# Fitting a minibinder to a DNA repair enzyme

The target was DNA-3-methyladenine glycosylase from Apilactobacillus, a type of enzyme that removes alkylated bases from DNA. The site consisted mostly of loops and short stretches of strand, with methionine and phenylalanine side by side and several aromatic and basic residues nearby.

Target sequence: MDIINYLSNDSTEKIAKKLLGNIISVKDNYGNIFNGYIVEDEAYLGINDRACHSYNNYHSSKNNSMYLRAGTIYIYSMFGHNLLNIITQSEGIPEGVLIRAVQPIKITDAMINNRNKNNYEITNGPGKLTQAFNINLNLNGKKLDEGQLSLDITNGAIPEHISSSARIGIKNKGMWDSKKLRFYVSANPYVSKIKMNNCNFKTYGWTNKENLKCNGQNFQY

The starting design was a helical minibinder of 63 residues: DEEELRSLNEQFLDLKKIGNIDELESSPEVKEFIKKMARAQGLDKMEDGEERVFNFMVEIIKE

The two are predicted to dock like this:
């Protein structure tokens, strides 16, 4: 299945769940390579979703990427933080998935230099992962299959259990405040705001068939 | 405007020093800053655009 079909063949809610365990890869302008499993994301359901930037078909120069075809990168930048969204659905249907946390396959010196962290806080939040991976506004409007940012839907890991909750930071949006559109790999310590006693440090929440090592020392298909 | 966004991001660092969410929410200076940021981000004509900016600011401060 190609990436465009993968990002448009289901509801955006189901796509957000499927994305968990897939690999985000970035090659920056200095030749550094960053790879991580998606461990937490949020679905934004477009024109009826009061939390979505496209609510009520709002369309500006700033959110134009949301209206482009599946696999478009939408970078939202505010307060010095970049938020990575992967656009879903056909062109003109402004839905997407916010990537909130990744588990690095390998924590590199470049990643540590970008974040000044070498623990779970290196990538356990939506602005943290983009800083660690050097993802910024130059990618806005670009396509996943064309350049510096790629999504690997073939060689990822499989979550043993997916947890859901309300989206973080959504308030005063009626029923949308509590709608369970945040998804994460249960027991993975890179999930934002997770308590350490709720983590499984042996498996990181992945199935045994993936044979994954903690902190990205080995990657197996 | 890149220069205006840079100036607003620098102002955010100063406002972040307040640290208390209730004080930030009631501050006239913060309210004016939120209005300017919403306009610069293309959110000024969106329903509740200023509230979205403030809520995002709060999430950043909590980090």
């Amino acid at each position: 299945m190609d990436i465009i079909n993968y990002l448009s063949n289901d509801s955006t809610e189901k796509i957000a769940k499927k994305l968990l365990g897939n690999i985000i890869s970035v090659k920056d302008n200095y030749g550094n390579i960053f790879n991580g499993y998606i461990v937490e994301d949020e679905a934004y359901l477009g024109i009826n979703d009061r939390a979505c930037h496209s609510y009520n078909n709002y369309h500006s120069s700033k959110n134009n990427s949301m209206y482009l075809r599946a696999g478009t990168i939408y970078i939202y930048s505010m307060f010095g933080h970049n938020l990575l969204n992967i656009i879903t659905q056909s062109e003109g249907i402004p839905e997407g998935v916010l990537i909130r946390a990744v588990q690095p396959i390998k924590i590199t010196d470049a990643m540590i230099n970008n974040r000044n962290k070498n623990n779970y806080e290196i990538t356990n939040g939506p602005g943290k992962l983009t800083q660690a991976f050097n993802i910024n506004l130059n990618l806005n409007g670009k396509k996943l299959d064309e350049g510096q940012l790629s999504l690997d839907i073939t060689n990822g890991a499989i979550p043993e259990h997916i947890s859901s909750s309300a989206r973080i930071g959504i308030k005063n949006k009626g029923m949308w405040d509590s709608k369970k559109l945040r998804f994460y790999v249960s027991a993975n310590p890179y999930v934002s705001k997770i308590k350490m006693n709720n983590c499984n440090f042996k498996t990181y929440g992945w199935t045994n068939k993936e044979n994954l090592k903690c902190n990205g020392q080995n990657f197996q298909y | 405007d890149e220069e205006e966004l840079r100036s607003l991001n620098e102002q955010f660092l100063d406002l972040k020093k307040i640290g208390n969410i209730d004080e930030l929410e009631s501050s006239p200076e913060v309210k004016e800053f939120i209005k300017k940021m919403a306009r610069a981000q293309g959110l000024d004509k969106m329903e509740d655009g200023e509230e979205r900016v403030f809520n995002f600011m709060v999430e950043i401060i909590k980090e």

Every structure and binding outcome here came from computational prediction, not from experiment. A script chose the substitutions, and each trial was built on and compared with the best design so far.

## The fourth helix and its neighbors

Trial 1 combined Q41S, R52K, M57K and I60M. The binder's Gln41 had hydrogen-bonded to the backbone of target Ser77, and its Arg52 to the backbone of target Arg50, Ala51 and Cys52. Binder Met57 and Ile60 had rested on target Phe79 and His81, respectively. Predicted binding was much weaker, with no reliable placement of the binder. Putting a charge beside Phe79 may have contributed.

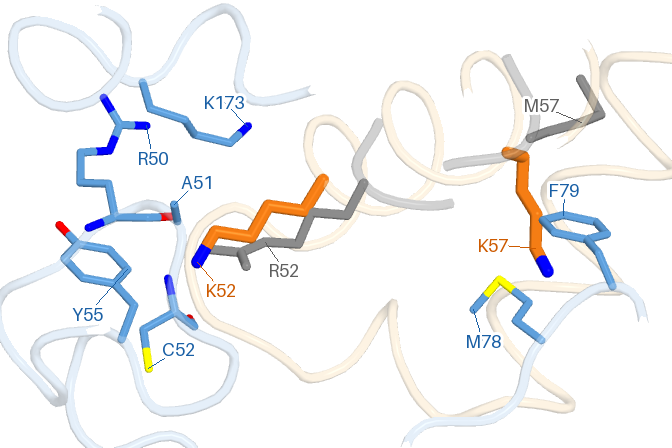
R52K and M57K overlaid on the earlier pose near target Arg50, Cys52 and Phe79, with old side chains gray, new ones orange and target residues blue. Only one of the repeated predictions is pictured each time, with dashes for its possible hydrogen bonds; the description keeps to bonds found in a majority of the models.

Trial 2 made R52L and N55D in the fourth helix. For all its hydrogen bonds, binder Arg52 had sat close to the positive charge of target Lys173, while binder Asn55 had only grazed target Gly169 and Lys171. The calculation favored the pair, and both were carried forward. Leu52 nestled against target Ala51 and Lys173, while Asp55 stayed peripheral. Binder Leu43 and Glu47 gained contacts with target His53 and Tyr55, although binder Asp48 lost its salt bridge to Lys173. Relief of charge repulsion was a plausible reason, and either substitution could have helped.

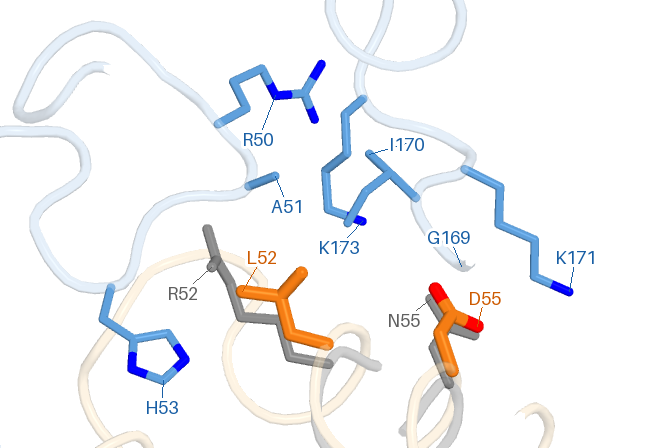
R52L and N55D near target Ala51, Lys171 and Lys173.

In trial 3, I34L accompanied E51Y. Binder Ile34 had brushed target Phe79, and binder Glu51 had made a hydrogen bond to target Asn172 and a salt bridge to Lys173. The result was a large predicted loss and an uncertain pose. Tyrosine cannot replace that negative charge, which may have mattered.

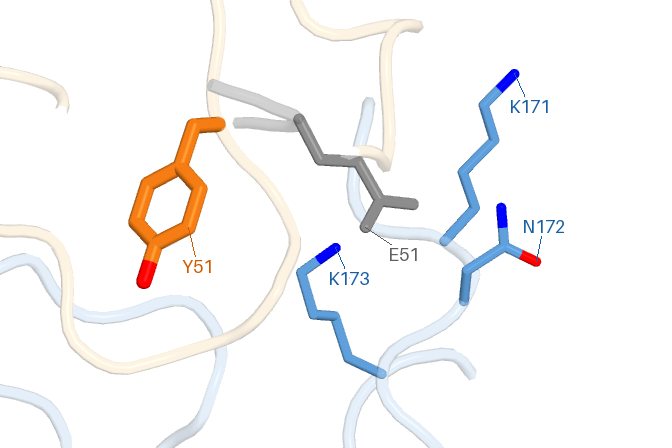
E51Y overlaid on the earlier pose beside target Lys171, Asn172 and Lys173.

## The hydrophobic patch and the connecting loop

Trial 4 introduced F12I, I34V, M46I and M57I. Binder Phe12, Met57 and, faintly, Ile34 had touched target Phe79, while Met46, in the loop between the third and fourth helices, had lain against target His53 and Tyr58. The variant scored far below the best design so far and had no dependable pose. All the replacements were hydrophobic but branched near the backbone, suggesting that shape and reach mattered too.

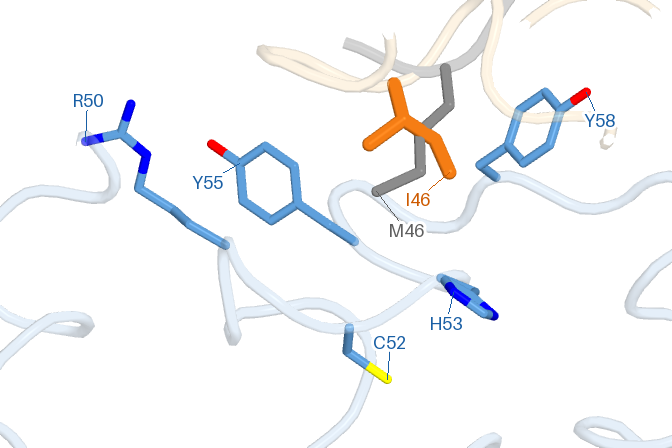
M46I near target His53, Tyr55 and Tyr58.

Trial 5 paired M46N with F56L, changing the binder's loop methionine and a ring that had pressed against target Met78, Phe79 and Leu83. Predicted binding fell sharply. Leu56 kept the same partners, but Asn46 touched only target Tyr58, having lost His53. The smaller side chains probably covered less surface.

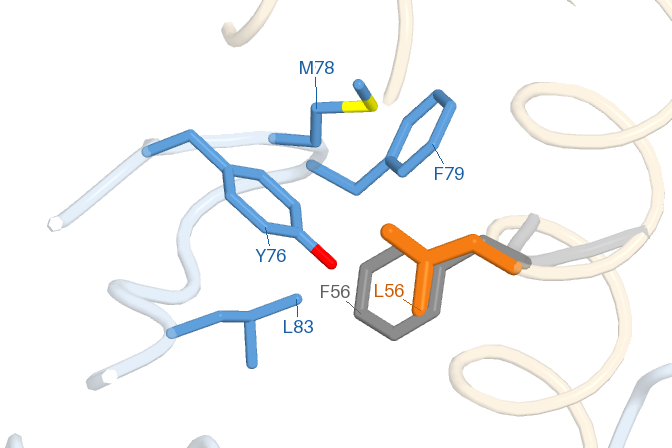
F56L beside target Met78, Phe79 and Leu83.

Trial 6 brought K45G, M46H, E47P and F56R. The binder's Lys45, Met46 and Glu47 had lined target Tyr58, His53 and Tyr55, with Phe56 on the hydrophobic patch. This set was disfavored by the calculation. New hydrogen bonds ran from the Gly45 backbone to target Tyr58, from His46 to the backbone of target Cys52, and from Arg56 to target Tyr76, while Pro47 stayed on Tyr55. However, Arg56 lost target Leu83 and approached target Arg100. Repulsion there may have helped outweigh the new bonds.

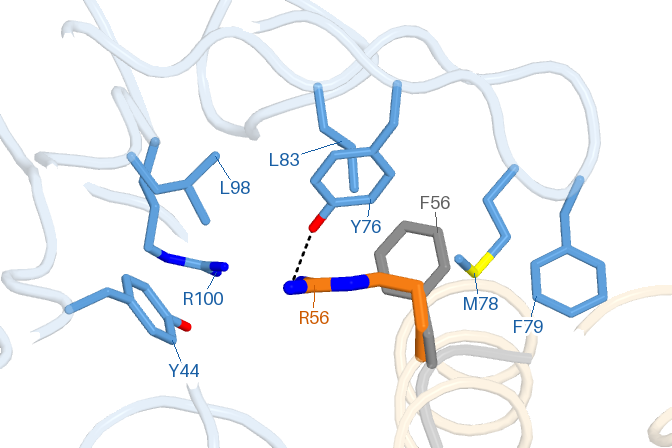
F56R among target Tyr76, Met78, Phe79 and Arg100.

Trial 7 tried Q41R with M46N, where binder Gln41 had engaged target Ser77 and Met78, and Met46 had covered target His53 and Tyr58. A steep predicted loss followed, and the model could not settle on a pose. Arginine may have been too long for the site, though M46N had already appeared in a losing variant.

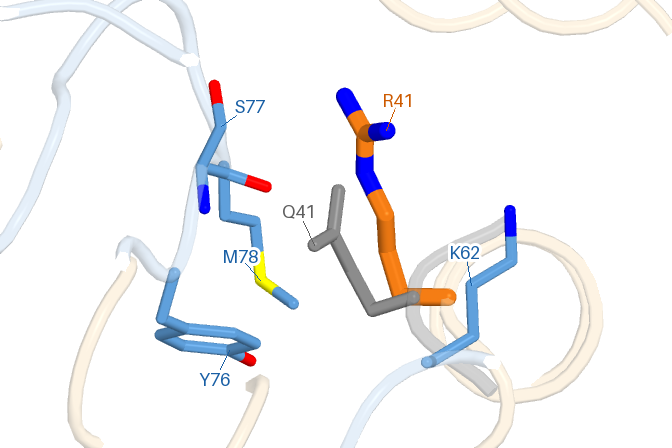
Q41R near target Lys62, Ser77 and Met78.

Trial 8 joined K17S and E23K, at binder positions without steady target contact, to M46N and F56R, which replaced the residues lying on target His53 and Met78. It scored far lower, with its placement unresolved. Losing hydrophobic cover at 46 and 56 seemed the likelier cause.

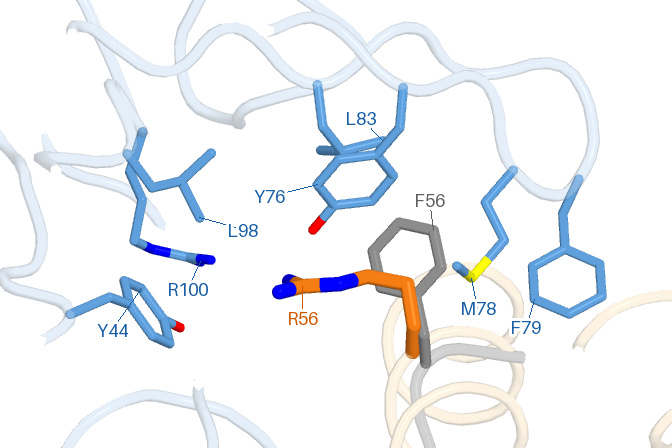
F56R near target Met78, Phe79, Leu83 and Arg100.

The substitutions in trial 9 were N9Q, M46K, F56Y and M57I. Binder Asn9 had skimmed target Phe79 and Gly80, Met46 had met target His53 and Tyr58, and Phe56 and Met57 had both touched Phe79. The calculation strongly disfavored them and offered no trustworthy pose. A new charge and a new hydroxyl may have been costly to bury.

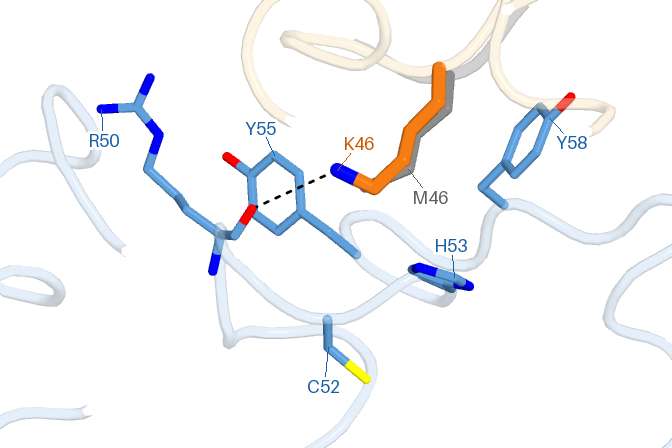
M46K near target Arg50, His53 and Tyr58.

Trial 10 made V53R and E63H. Binder Val53 had sat against target Met78 and Phe79, whereas the terminal Glu63 had only just reached target His81 and Lys128. Binding was predicted to be far weaker, and no clear pose emerged. A long, charged arginine in a small hydrophobic space was the more obvious suspect.

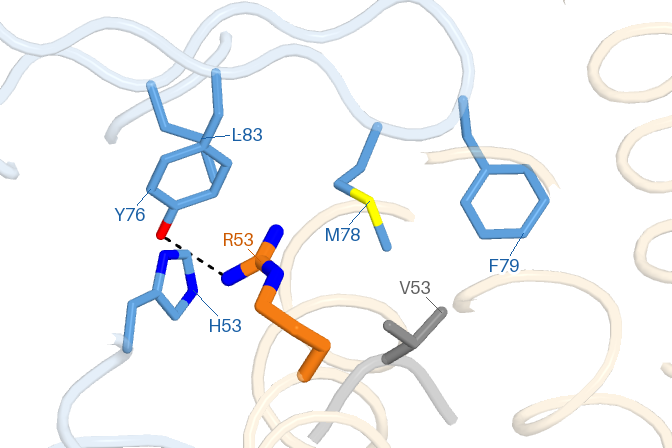
V53R beside target Met78, Phe79 and Leu83.

## The charged rim and nearby side chains

Trial 11 combined K45L and E59Q. Binder Lys45 had leaned on target Tyr58, and binder Glu59 had touched target Ile168 and Gly169 while pairing with Lys193. The predicted loss was large. Leu45 still met Tyr58, but Gln59 kept only Ile168, and binder Gly42 lost a backbone hydrogen bond to target Ser60. Since glutamine closely matches glutamate in shape, the missing salt bridge was a likely contributor.

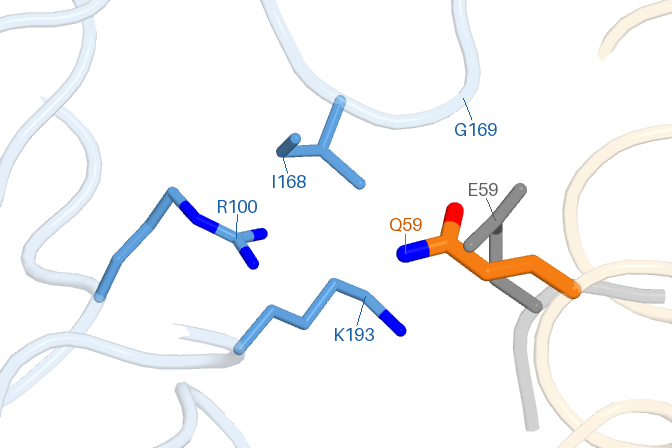
E59Q near target Ile168, Gly169 and Lys193.

Trial 12 applied K45Q, D48A, L52Y and F56L. Binder Asp48 had formed a salt bridge with target Arg50, while Lys45, Leu52 and Phe56 had touched target Tyr58, Ala51 and Met78, respectively. The variant scored well below the best design so far, without a convincing pose. The lost acid or crowding at 52 could have been responsible.

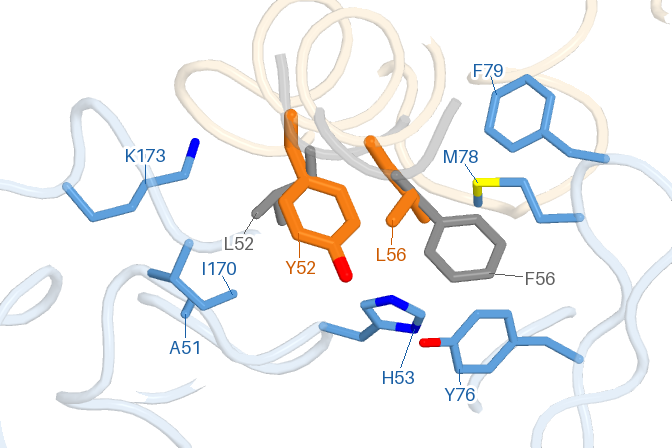
L52Y and F56L near target Ala51, Met78, Phe79 and Lys173.

Trial 13 used Q41H, L43M, L52Y and M57Y, at binder positions that had contacted target Ser77, His53, Ala51 and Phe79, in that order. Predicted binding was much weaker and the placement uncertain. The added rings may have been hard to accommodate.

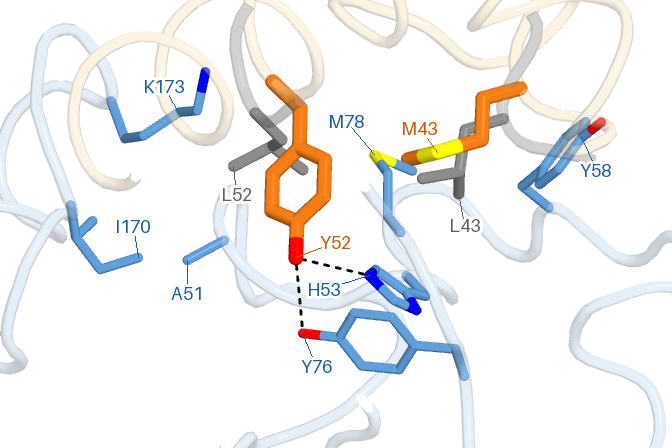
L52Y and L43M near target Ala51, His53 and Lys173.

In trial 14 the substitutions were L43I, D48S, E51T and I60L. Binder Leu43 and Ile60 had touched target His53 and His81, while Asp48 and Glu51 had paired with target Arg50 and Lys173. They were heavily disfavored, and the pose was unreliable. Stripping acids from beside this basic surface was a reasonable explanation.

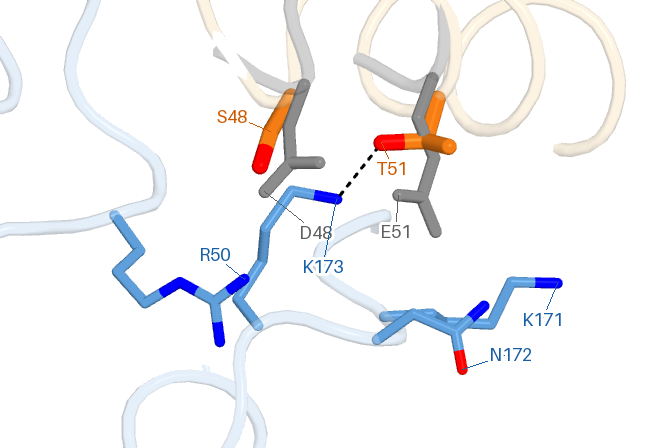
D48S and E51T near target Arg50, Asn172 and Lys173.

## Contacts along the third and fourth helices

Trial 15 paired F33L with G42D. Binder Phe33 had touched target Phe79, and the backbone of binder Gly42 had hydrogen-bonded to target Tyr58 and Ser60. The outcome was a predicted loss. Leu33 remained on Phe79. Asp42 kept the Tyr58 bond, lost the one to Ser60, bonded to target Ser61 and touched Lys62. These contacts did not explain the decline, though the loop may have needed glycine's flexibility.

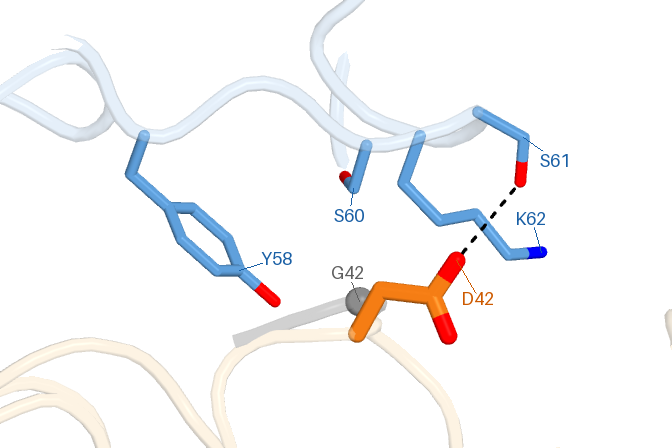
G42D beside target Tyr58, Ser60, Ser61 and Lys62.

Trial 16 made D48N, E51R, L52I and D55S. Binder Asp48 and Glu51 had paired with target Arg50 and Lys173, Leu52 had touched target Ala51, and Asp55 had hovered near Lys171. Predicted binding dropped steeply, leaving no credible pose. Trading acids for neutral or positive residues probably worked against the target's lysines.

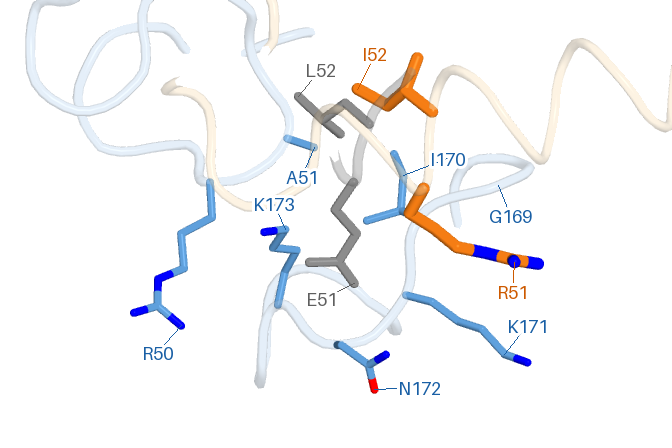
L52I and E51R near target Ala51, Lys171 and Lys173.

Trial 17 combined F12Y, E47I, L52I and E59V, at binder positions that had met target Phe79, Tyr55, Ala51 and Lys193, respectively. It scored far lower and could not be placed reliably. Valine could not maintain the Lys193 salt bridge, one possible cause among several.

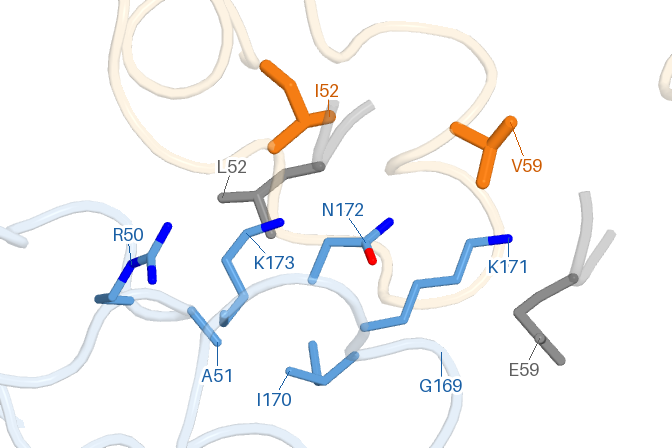
L52I and E59V overlaid on the earlier pose near target Ala51, Gly169 and Lys173.

Trial 18 introduced F33Y, Q41N, D44Q and I60L. Binder Phe33 had touched target Phe79, Gln41 had engaged target Ser77 and Met78, Asp44 had grazed target Tyr58, and Ile60 had rested on target His81. The predicted gain was large, and all four were kept. Tyr33, Asn41 and Gln44 preserved the earlier contacts, while Leu60 now reached Phe79 as well as His81. Binder Ile34 also closed in on Phe79, and binder Asn9 on target Gly80. A snugger fit around Phe79 may explain the gain, but no substitution was isolated, and I60L had also been part of the losing trial 14.

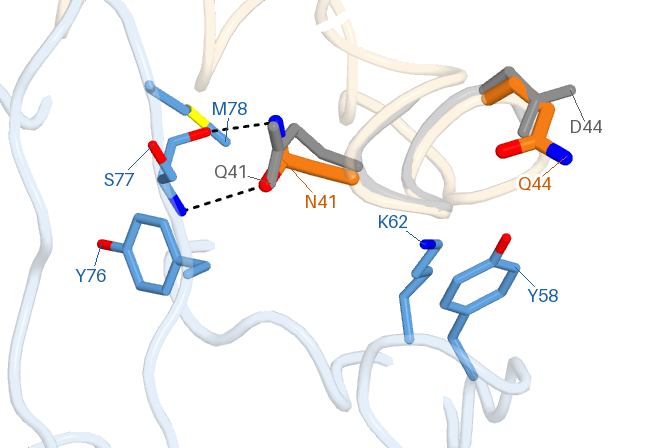
Q41N and D44Q near target Tyr58, Ser77 and Met78.

## What this target wants

The best design overall came from trial 18 and carried F33Y, Q41N, D44Q, R52L, N55D and I60L. It scored far above the start, with a confidently predicted interface.

Final sequence: DEEELRSLNEQFLDLKKIGNIDELESSPEVKEYIKKMARANGLQKMEDGEELVFDFMVELIKE

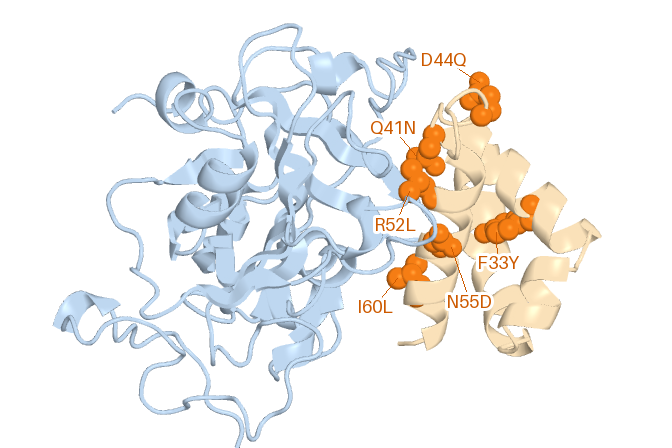
The final complex, with the target pale blue, the binder pale orange and side chains that differ from the start as orange spheres.

The predictions favored a hydrophobic enclosure for target Met78 and Phe79, built from binder Phe12, Tyr33, Ile34, Met37, Val53, Phe56, Met57 and Leu60. At its edge, amides at binder positions 9 and 41 hydrogen-bonded to the target backbone. In the loop, the preferred design kept Gly42 and set Leu43 and Met46 against target His53. Along the basic rim, it had leucine at binder position 52 and acids at 48, 51 and 59, facing target Arg50, Lys173 and Lys193.

The calculation disfavored variants that removed those acids, put positive charge into the hydrophobic patch, or replaced binder Met46 or Phe56. Because substitutions always came in groups, these preferences remain inferences about individual positions.